# Editing a nanobody against a bacterial HEPN domain protein

The target is a bacterial HEPN domain-containing protein, possibly one domain of it: MPAFHEHIAKAQSIERALMNLDDQNADLWDWIAVVAFYAALHWVDAFLATLGRHPLNHRSRGQLVAILPIYGDYVELYVLSRQARYDAGHLERDEAMRARDFLLPQIRQWVQRQISGVP

The starting binder is a 120-residue nanobody: DVQLVESGGGLVQPGGSLRLSCAASGDGFIPYKMGWYRQAPGKQRELVATISLSGFTNYADSVKGRFTISRDNAKNTVYLQMNSLRPEDTAVYYCNAAAVGVDFDYRRYWGQGTLVTVSS

Structure prediction before any mutation:
């Protein structure tokens, strides 16, 4: 499954980049949330690829995720990433840390449990 | 769309308390994050507090320990309990919601504001 493995590799690459963003730098808090969301998106797409699904936009992915236990975490992370991209203000540090340190790990760990044993 | 209606503002003495409410009504969007901003005359609008649908809260440093945000998800209503009020808390307080629709459309909504005056 090339798409499955490509999504895993992409998610892991984004998580490595995320860990290099200085969380003491207020100018980076918005980016931390955006990057955390896209790492989670690729974890989700890796799982969906095991079901033969390949959503191309937020609407179709959101509909597929809506029946999964991670939906609440996914939408909260999505909202943080959109706020970071569209609002003139900045996220607070605690919000960026929630995206990186709680919401993304919750989604990653759930996906990892679902895909354990996939070659 | 969502409409936000604030209430609870008024005149209060320093050291007093007020409780603001903001009800979100409408359909098509869920207010995943709600909060309060304030604007004093001649100043920029500033964050006061936010609360997510899951209950995660965030506060401006200037209000920590004095203000408490909460929400009732069944009513889509957010509350701000303001204790130990100071003259510098005088402002118009605006309710805000970050909401997502069924198409994953992201929207921000603002209330009309409620005036809080802290004066002896």
């Amino acid at each position: 499954m090339p798409a499955f493995h490509e999504h895993i590799a992409k998610a892991q690459s984004i998580e490595r980049a995320l860990m290099n963003l200085d969380d003491q730098n207020a100018d980076l808090w918005d980016w931390i949330a955006v990057v955390a969301f896209y790492a989670a998106l690729h974890w989700v797409d890796a799982f969906l690829a095991t079901l033969g699904r390949h959503p191309l936009n937020h609407r179709s992915r959101g509909q597929l995720v809506a029946i999964l236990p991670i939906y609440g975490d996914y939408v909260e992370l999505y909202v943080l990433s959109r706020q970071a991209r569209y609002d003139a203000g900045h996220l607070e540090r605690d919000e960026a840390m929630r995206a990186r340190d709680f919401l993304l790990p919750q989604i990653r760990q759930w996906v990892q449990r679902q895909i354990s044993g996939v070659p | 769309d969502v409409q936000l209606v604030e209430s609870g503002g008024g005149l209060v003495q320093p050291g007093g308390s007020l409780r603001l409410s903001c009800a979100a009504s409408g359909d098509g969007f869920i207010p995943y994050k709600m909060g309060w901003y304030r604007q004093a005359p001649g100043k920029q609008r500033e964050l006061v507090a936010t609360i997510s649908l899951s209950g995660f809260t965030n506060y401006a440093d200037s209000v920590k320990g004095r203000f408490t945000i909460s929400r009732d998800n069944a009513k889509n209503t957010v509350y701000l309990q303001m204790n130990s009020l100071r003259p510098e808390d005088t402002a118009v307080y605006y309710c805000n919601a970050a909401a997502v629709g069924v198409d994953f459309d992201y929207r921000r909504y603002w209330g009309q504001g409620t005036l809080v005056t802290v004066s002896s």

Numbering runs sequentially along each chain and follows no antibody scheme. Every structure and binding verdict here comes from computation, not experiment.

The site is mostly helical. Target Y71, Y74, V75, Y78 and V79 form an apolar patch that faces CDR1 and CDR3. Target E76, D94 and E95 make an acidic patch around R98, facing CDR2 and binder K33. A target loop containing Y86, D87 and A88 meets the end of CDR3. Each design is built from and compared with the parent, meaning the best design so far.

## The helical face

The first design has S to G at position 54 and V to T at position 100. Binder S54 hydrogen bonds to target E76 and R98, while V100 rests on target Y78. With these edits, the binder is predicted to bind far less readily. No reliable binding geometry emerges. Glycine removes a hydroxyl and threonine makes an apolar contact more polar, so either could be responsible.

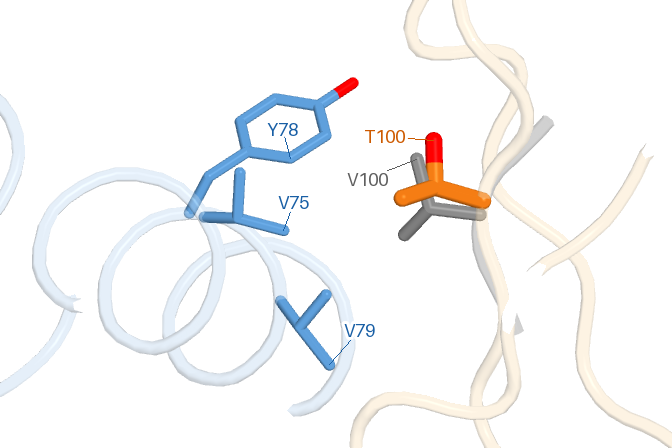
V to T at position 100 near target V75, Y78 and V79, with the old side chain gray, the new one orange and target residues blue. Dashes in these pictures mark polar contacts in a single prediction; the text goes by what most predictions agree on, which may be fewer bonds.

Next is K to L at position 33, where the lysine hydrogen bonds to target Q83 and forms a salt bridge with target E95. This variant binds far worse in the model. Leucine lies against target V79 but makes neither polar interaction, which suggests that an apolar contact is poor compensation here.

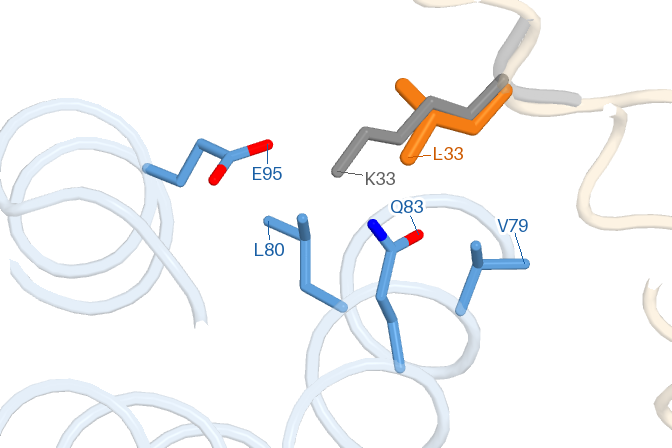
K to L at position 33, with target V79, L80, Q83 and E95.

Another design pairs V to L at position 100 with F to L at position 104. The valine touches target Y78. The phenylalanine sits among target H58, G62, Y71, Y74, V75 and Y78, with a backbone hydrogen bond to Y78. The expected effect is much weaker binding. The binder has no dependable placement, perhaps because leucine covers less surface than the ring or crowds the valine's spot.

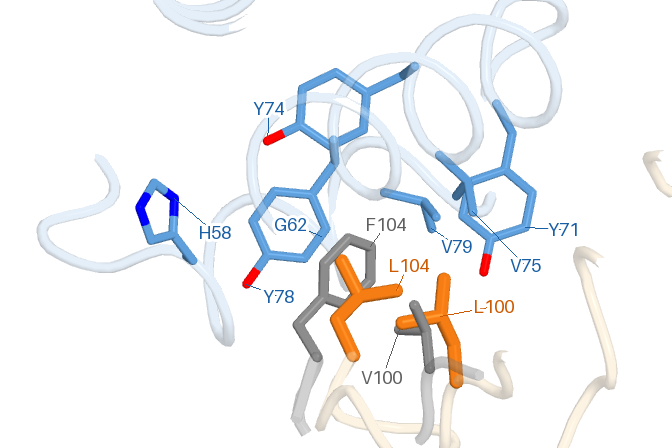
V to L at position 100 and F to L at position 104, near target H58, Y74, V75 and Y78.

Now take Y to E at position 106, whose tyrosine leans on target R82 and Y86 and hydrogen bonds to target D87. The model estimates that this greatly diminishes binding. It offers no trustworthy new contacts, but losing the ring and bringing a negative charge toward target D87 are both plausible costs.

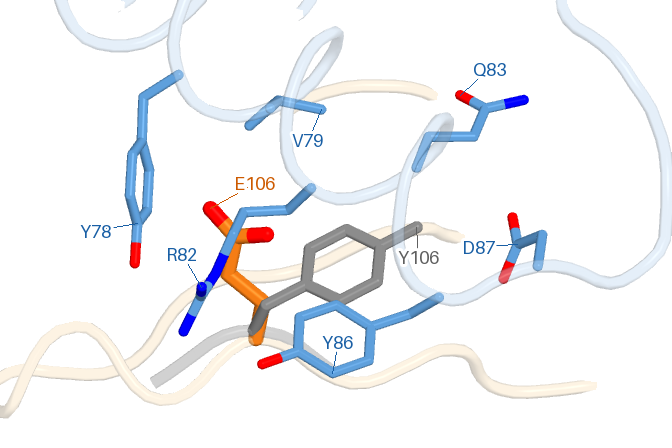
Y to E at position 106, overlaid on the parent's pose beside target R82, Y86 and D87.

The next design combines T to A at position 57, F to M at position 104 and R to E at position 108. Binder T57 has no consistent contact, F104 occupies the apolar patch, and R108 forms a salt bridge with target D87. What this does, basically, is sharply reduce predicted binding. The complex becomes uncertain, and with three simultaneous edits the loss cannot be assigned to any one.

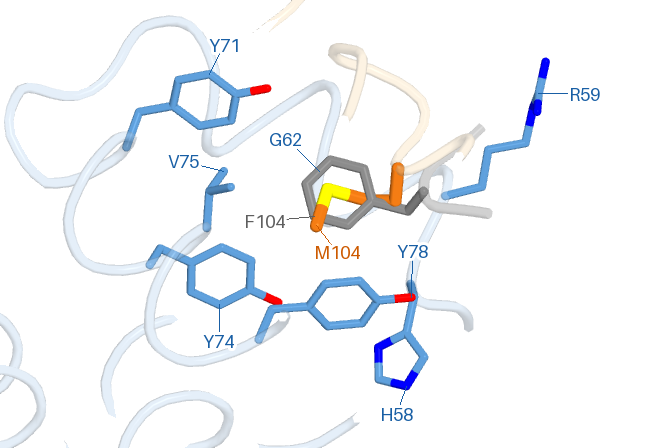
F to M at position 104, among target H58, G62, Y74 and Y78.

Then come F to L at position 56, D to T at position 103 and F to Y at position 104. Binder F56 lies across target D94, E95 and R98, binder D103 pairs with the charge of target R59, and binder F104 sits on the apolar patch. The binder is now expected to bind far less readily. No clear arrangement results. A lost ring, a lost salt bridge and a hydroxyl in tight surroundings could each contribute.

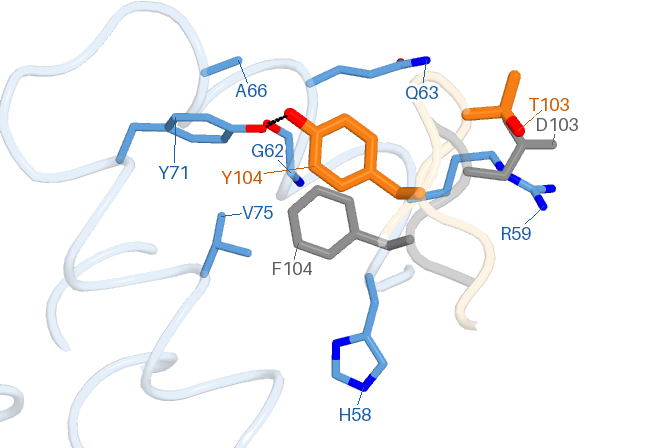
D to T at position 103 and F to Y at position 104, near target H58, R59, G62 and Y71.

Consider K to D at position 33 with D to V at position 103. The old residues form salt bridges with target E95 and R59, respectively. This variant is predicted to bind far worse, and its position on the target is unresolved. An aspartate facing target E95 would probably be repelled, though the valine's share is unknown.

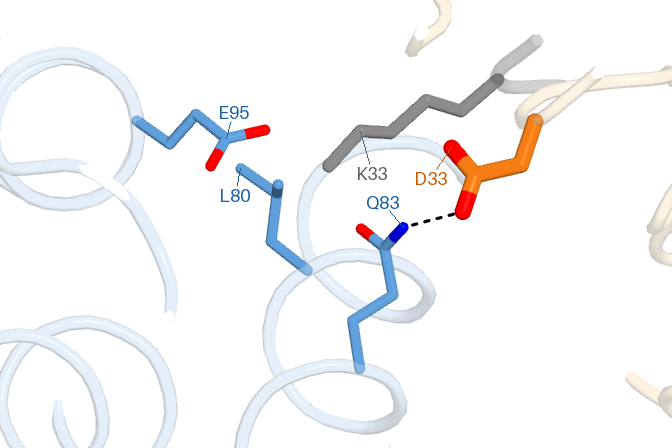
K to D at position 33, with target L80, Q83 and E95.

## CDR2 and the CDR3 aromatics

The next edit is S to A at position 52, where the serine only grazes target E76. The predicted effect is stronger binding, and this design becomes the parent. Alanine also just brushes that glutamate, so the contacts do not explain the gain. One possibility is that the serine hydroxyl is partly buried without a good partner.

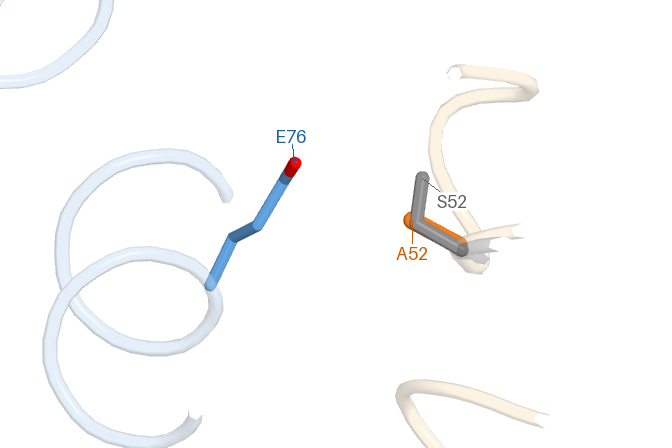
S to A at position 52, beside target E76.

On that parent come T to K at position 50 and F to I at position 104. The threonine is in marginal contact with target E95, and the phenylalanine covers the apolar patch. The model estimates greatly diminished binding and settles on no convincing complex. Lysine may be too long despite the nearby acid, or branched isoleucine may fit the ring's space poorly.

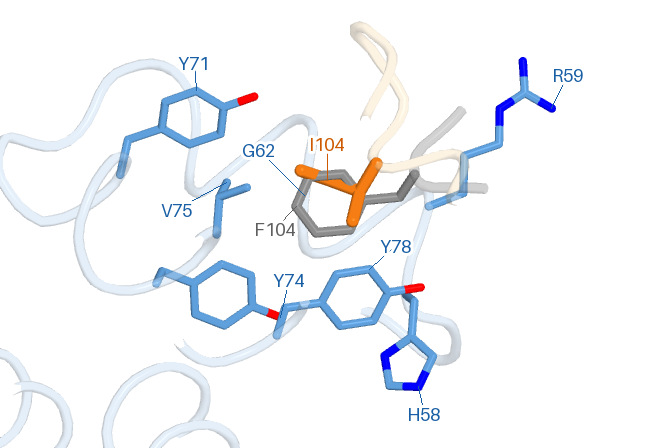
F to I at position 104, among target H58, Y71, Y74 and Y78.

Another design has T to N at position 50, F to H at position 56 and Y to R at position 106. The threonine skims target E95, the phenylalanine covers target D94, E95 and R98, and the tyrosine touches target R82 and hydrogen bonds to D87. Basically, this cuts predicted binding severely. The new contacts cannot be trusted, but arginine near target R82 might be repelled, and histidine offers less apolar surface than phenylalanine.

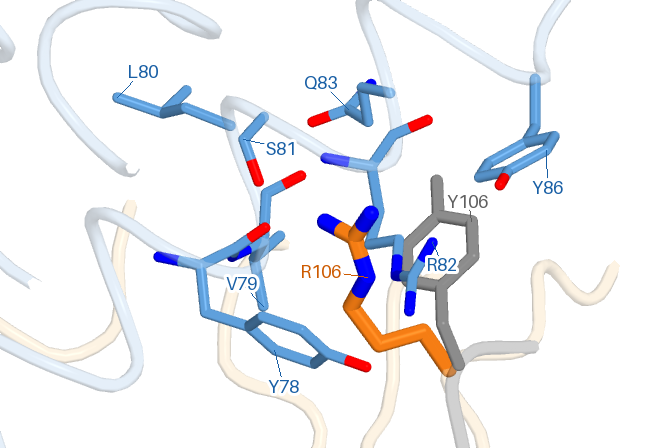
Y to R at position 106, overlaid on the parent's pose near target V79, R82 and Y86.

Next are A to G at position 52 and F to Y at position 56. The alanine brushes target E76, and the ring rests on target D94, E95 and R98. So edited, the binder is predicted to bind much less readily. Glycine has no lasting contact, while tyrosine keeps target R98 and hydrogen bonds to the backbone of target D94. Binder S54 also loses its bond to target E76, suggesting that one or both edits shift CDR2.

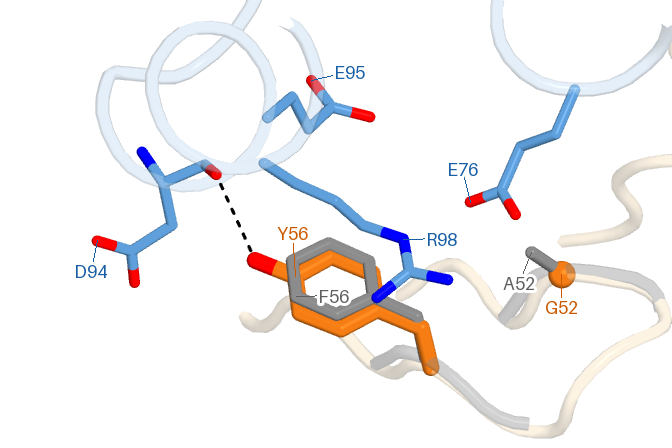
A to G at position 52 and F to Y at position 56, with target E76, D94, E95 and R98.

Now take A to R at position 52, by target E76, with F to Y at position 104, on the apolar patch. This variant binds far worse in the model, which cannot place it with confidence. Arginine could in principle pair with the glutamate, but there may be too little room for it or for the tyrosine hydroxyl.

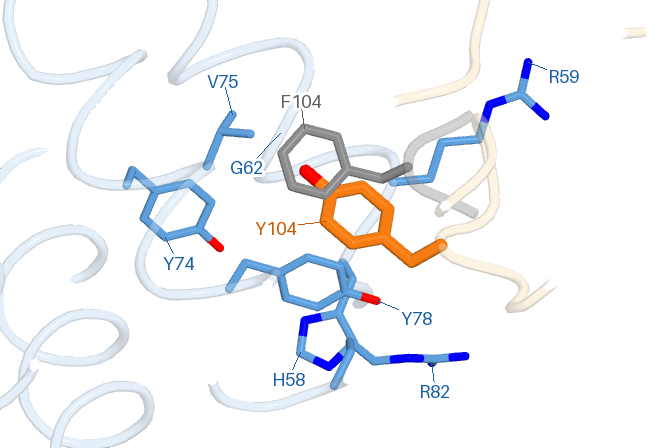
F to Y at position 104, among target H58, G62, Y74 and Y78.

Then comes Y to Q at position 106, replacing the ring that contacts target R82 and D87. The expected effect is far weaker binding, with no well-defined complex. Since neutral glutamine fails as glutamate does, losing the tyrosine looks a better explanation than charge repulsion alone.

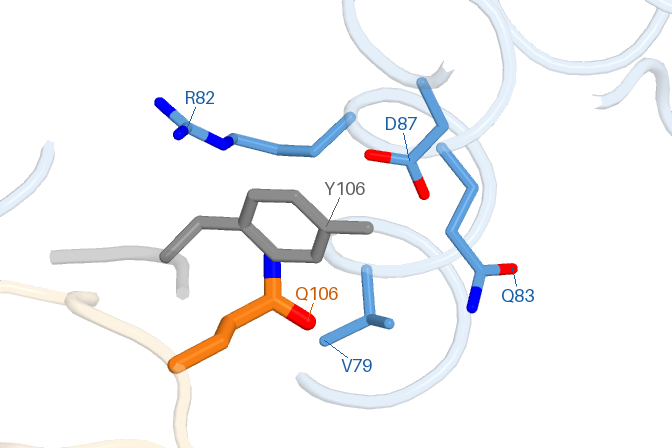
Y to Q at position 106, with target V79, R82, Q83 and D87.

## The apolar patch and the target's D87 loop

The following design has Y to W at position 32 and F to M at position 104. The tyrosine touches only target V75, while the phenylalanine spans target H58, G62 and much of the apolar patch. The model estimates that this boosts binding, so both edits enter the parent.

Binder W32 reaches target Y71, G72, V75 and V79. Binder M104 keeps target H58, G62, Y74 and Y78 and the backbone hydrogen bond, but gives up Y71 and V75. The larger tryptophan may cover what methionine leaves open, although neither edit is tested alone.

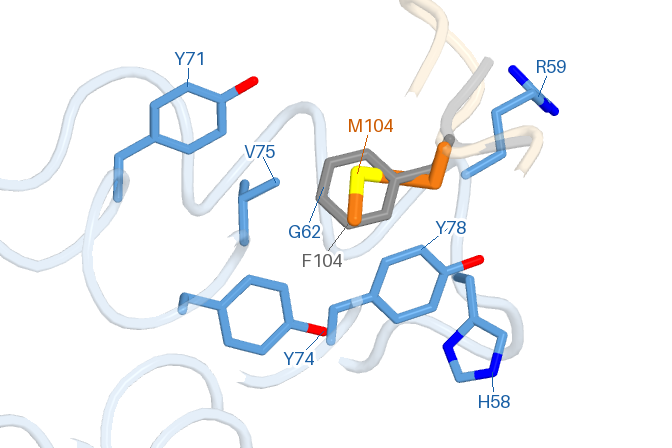
F to M at position 104, with target H58, G62, Y71, Y74, V75 and Y78.

Next are D to Q at position 103 and R to K at position 108. In this parent the aspartate touches target R59 without a salt bridge, and the arginine forms one with target D87. What these edits do is leave predicted binding about where it was, and the parent stays. Glutamine still touches target R59, lysine preserves the bridge, and binder K33 adds packing against target Q83. The replacements seem to do the same jobs.

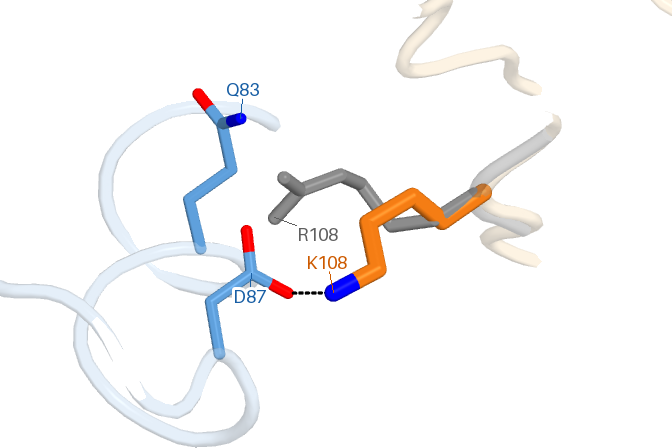
R to K at position 108, beside target Q83 and D87.

Another design carries W to Y at position 32, N to S at position 58 and R to E at position 108. The tryptophan covers target Y71, G72, V75 and V79, the asparagine touches target E92 and E95, and the arginine pairs with target D87. The binder is predicted to bind about as before, so none of these is kept.

Binder Y32 reaches only target V75, and E108 touches target A88 with no salt bridge. Binder S58 hydrogen bonds to target D94 and still touches E95, while binder T50 gains a hydrogen bond to that glutamate. The gains and losses may cancel.

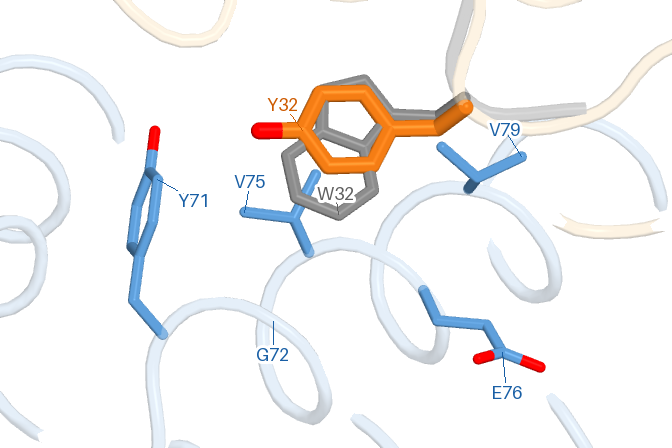
W to Y at position 32, with target Y71, G72, V75 and V79.

Now combine N to S at position 58, A to G at position 98 and R to E at position 108. The asparagine again starts on target E92 and E95 and the arginine on target D87, while the alanine scarcely reaches target V79. This variant is predicted to bind better and becomes the parent.

Binder S58 and T50 hydrogen bond to target D94 and E95, respectively. Binder E108 lies against target Y86 and D87 and hydrogen bonds to the backbone of D87 and A88, which may offset having two negative charges close together. Binder K33 gains contact with target V79 and binder Y37 with target A88, while binder V100 leaves target Y78.

The edge over the previous design could come from keeping binder W32, adding G98, or both. Binder M104 and E108 also appear together in the much weaker design with A57, so their value seems to depend on the surrounding sequence.

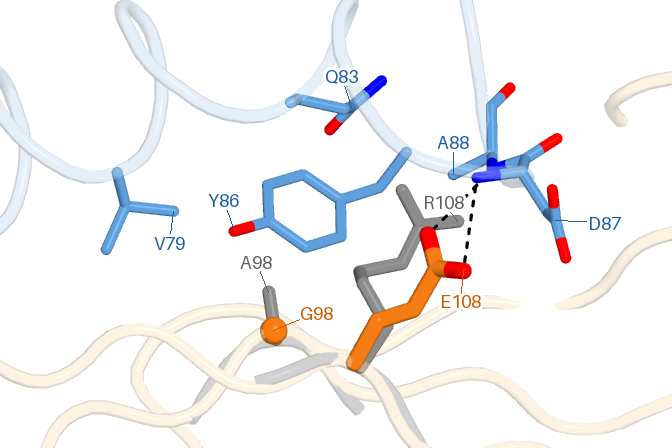
A to G at position 98 and R to E at position 108, near target V79, Y86, D87 and A88.

## CDR1 against the helices

The next edit is K to Q at position 33. The lysine now touches target V79, hydrogen bonds to Q83 and forms its salt bridge with E95. The computed effect is much weaker binding. Glutamine hydrogen bonds to target Q83 and E95, but the salt bridge and V79 contact go, as does the bond from binder S58 to target D94. Together with the leucine result, this suggests that the positive charge matters.

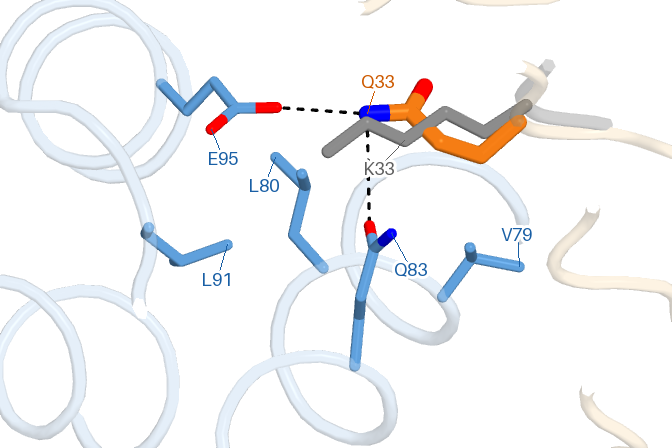
K to Q at position 33, with target V79, Q83 and E95.

Then come P to I at position 31, W to R at position 32 and T to L at position 57. The proline has no regular contact, the tryptophan covers the apolar patch, and the threonine grazes target D94. The model estimates a large drop in binding and gives no reliable geometry. A charge on the apolar patch is a plausible cause, though replacing proline could also reshape CDR1, and the leucine's effect is unknown.

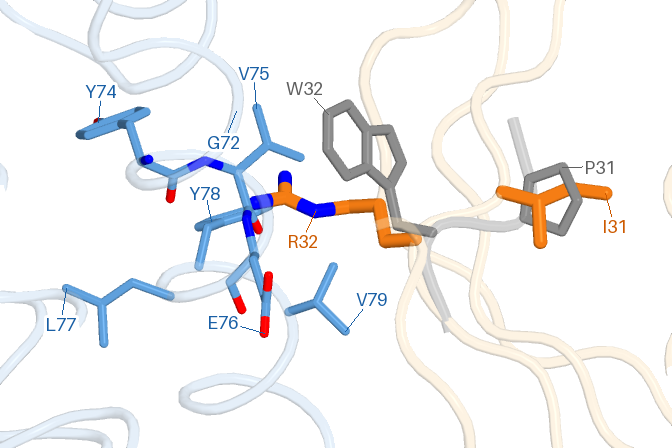
P to I at position 31 and W to R at position 32, overlaid on the parent's pose near target G72, V75 and V79.

## What this target wants

The best design overall is: DVQLVESGGGLVQPGGSLRLSCAASGDGFIPWKMGWYRQAPGKQRELVATIALSGFTSYADSVKGRFTISRDNAKNTVYLQMNSLRPEDTAVYYCNAGAVGVDMDYREYWGQGTLVTVSS

It carries W32, A52, S58, G98, M104 and E108. It is predicted to bind far better than the starting nanobody, with a confidently modelled interface.

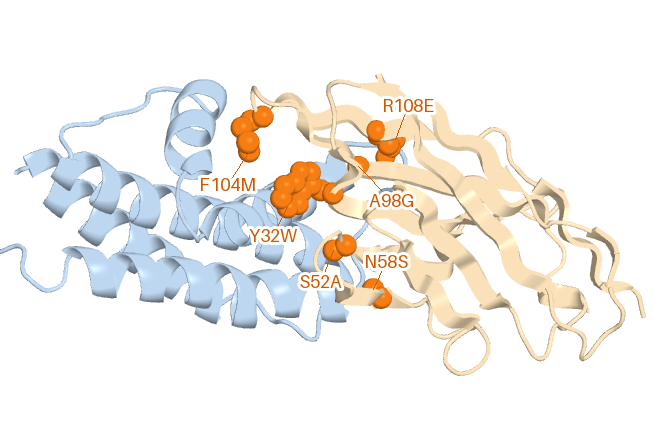
The whole final complex, with the target pale blue, the binder pale orange and side chains that differ from the start as orange spheres.

The predictions most clearly favor lysine at binder position 33, facing target Q83 and E95, and tyrosine at 106, against target R82 and Y86. Every single edit tried at either is very costly. On the apolar patch they favor broad hydrophobic coverage, best supplied here by binder W32 and M104 together.

At the acidic patch, they favor a small alanine at binder position 52, with F56 for packing and the hydroxyls of T50, S54 and S58 for hydrogen bonds, though only the alanine is tested alone. Binder positions 103 and 108 look more permissive: in suitable combinations, 103 accepts glutamine, and 108 can pair with target D87 as arginine or lysine or bond to that loop's backbone as glutamate.

The predictions argue against removing the charge at binder position 33 or the ring at 106. More tentatively, since these come only in combinations, they disfavor leucine, isoleucine or tyrosine at 104, glycine or arginine at 52, arginine at 32, and replacing S54 or F56.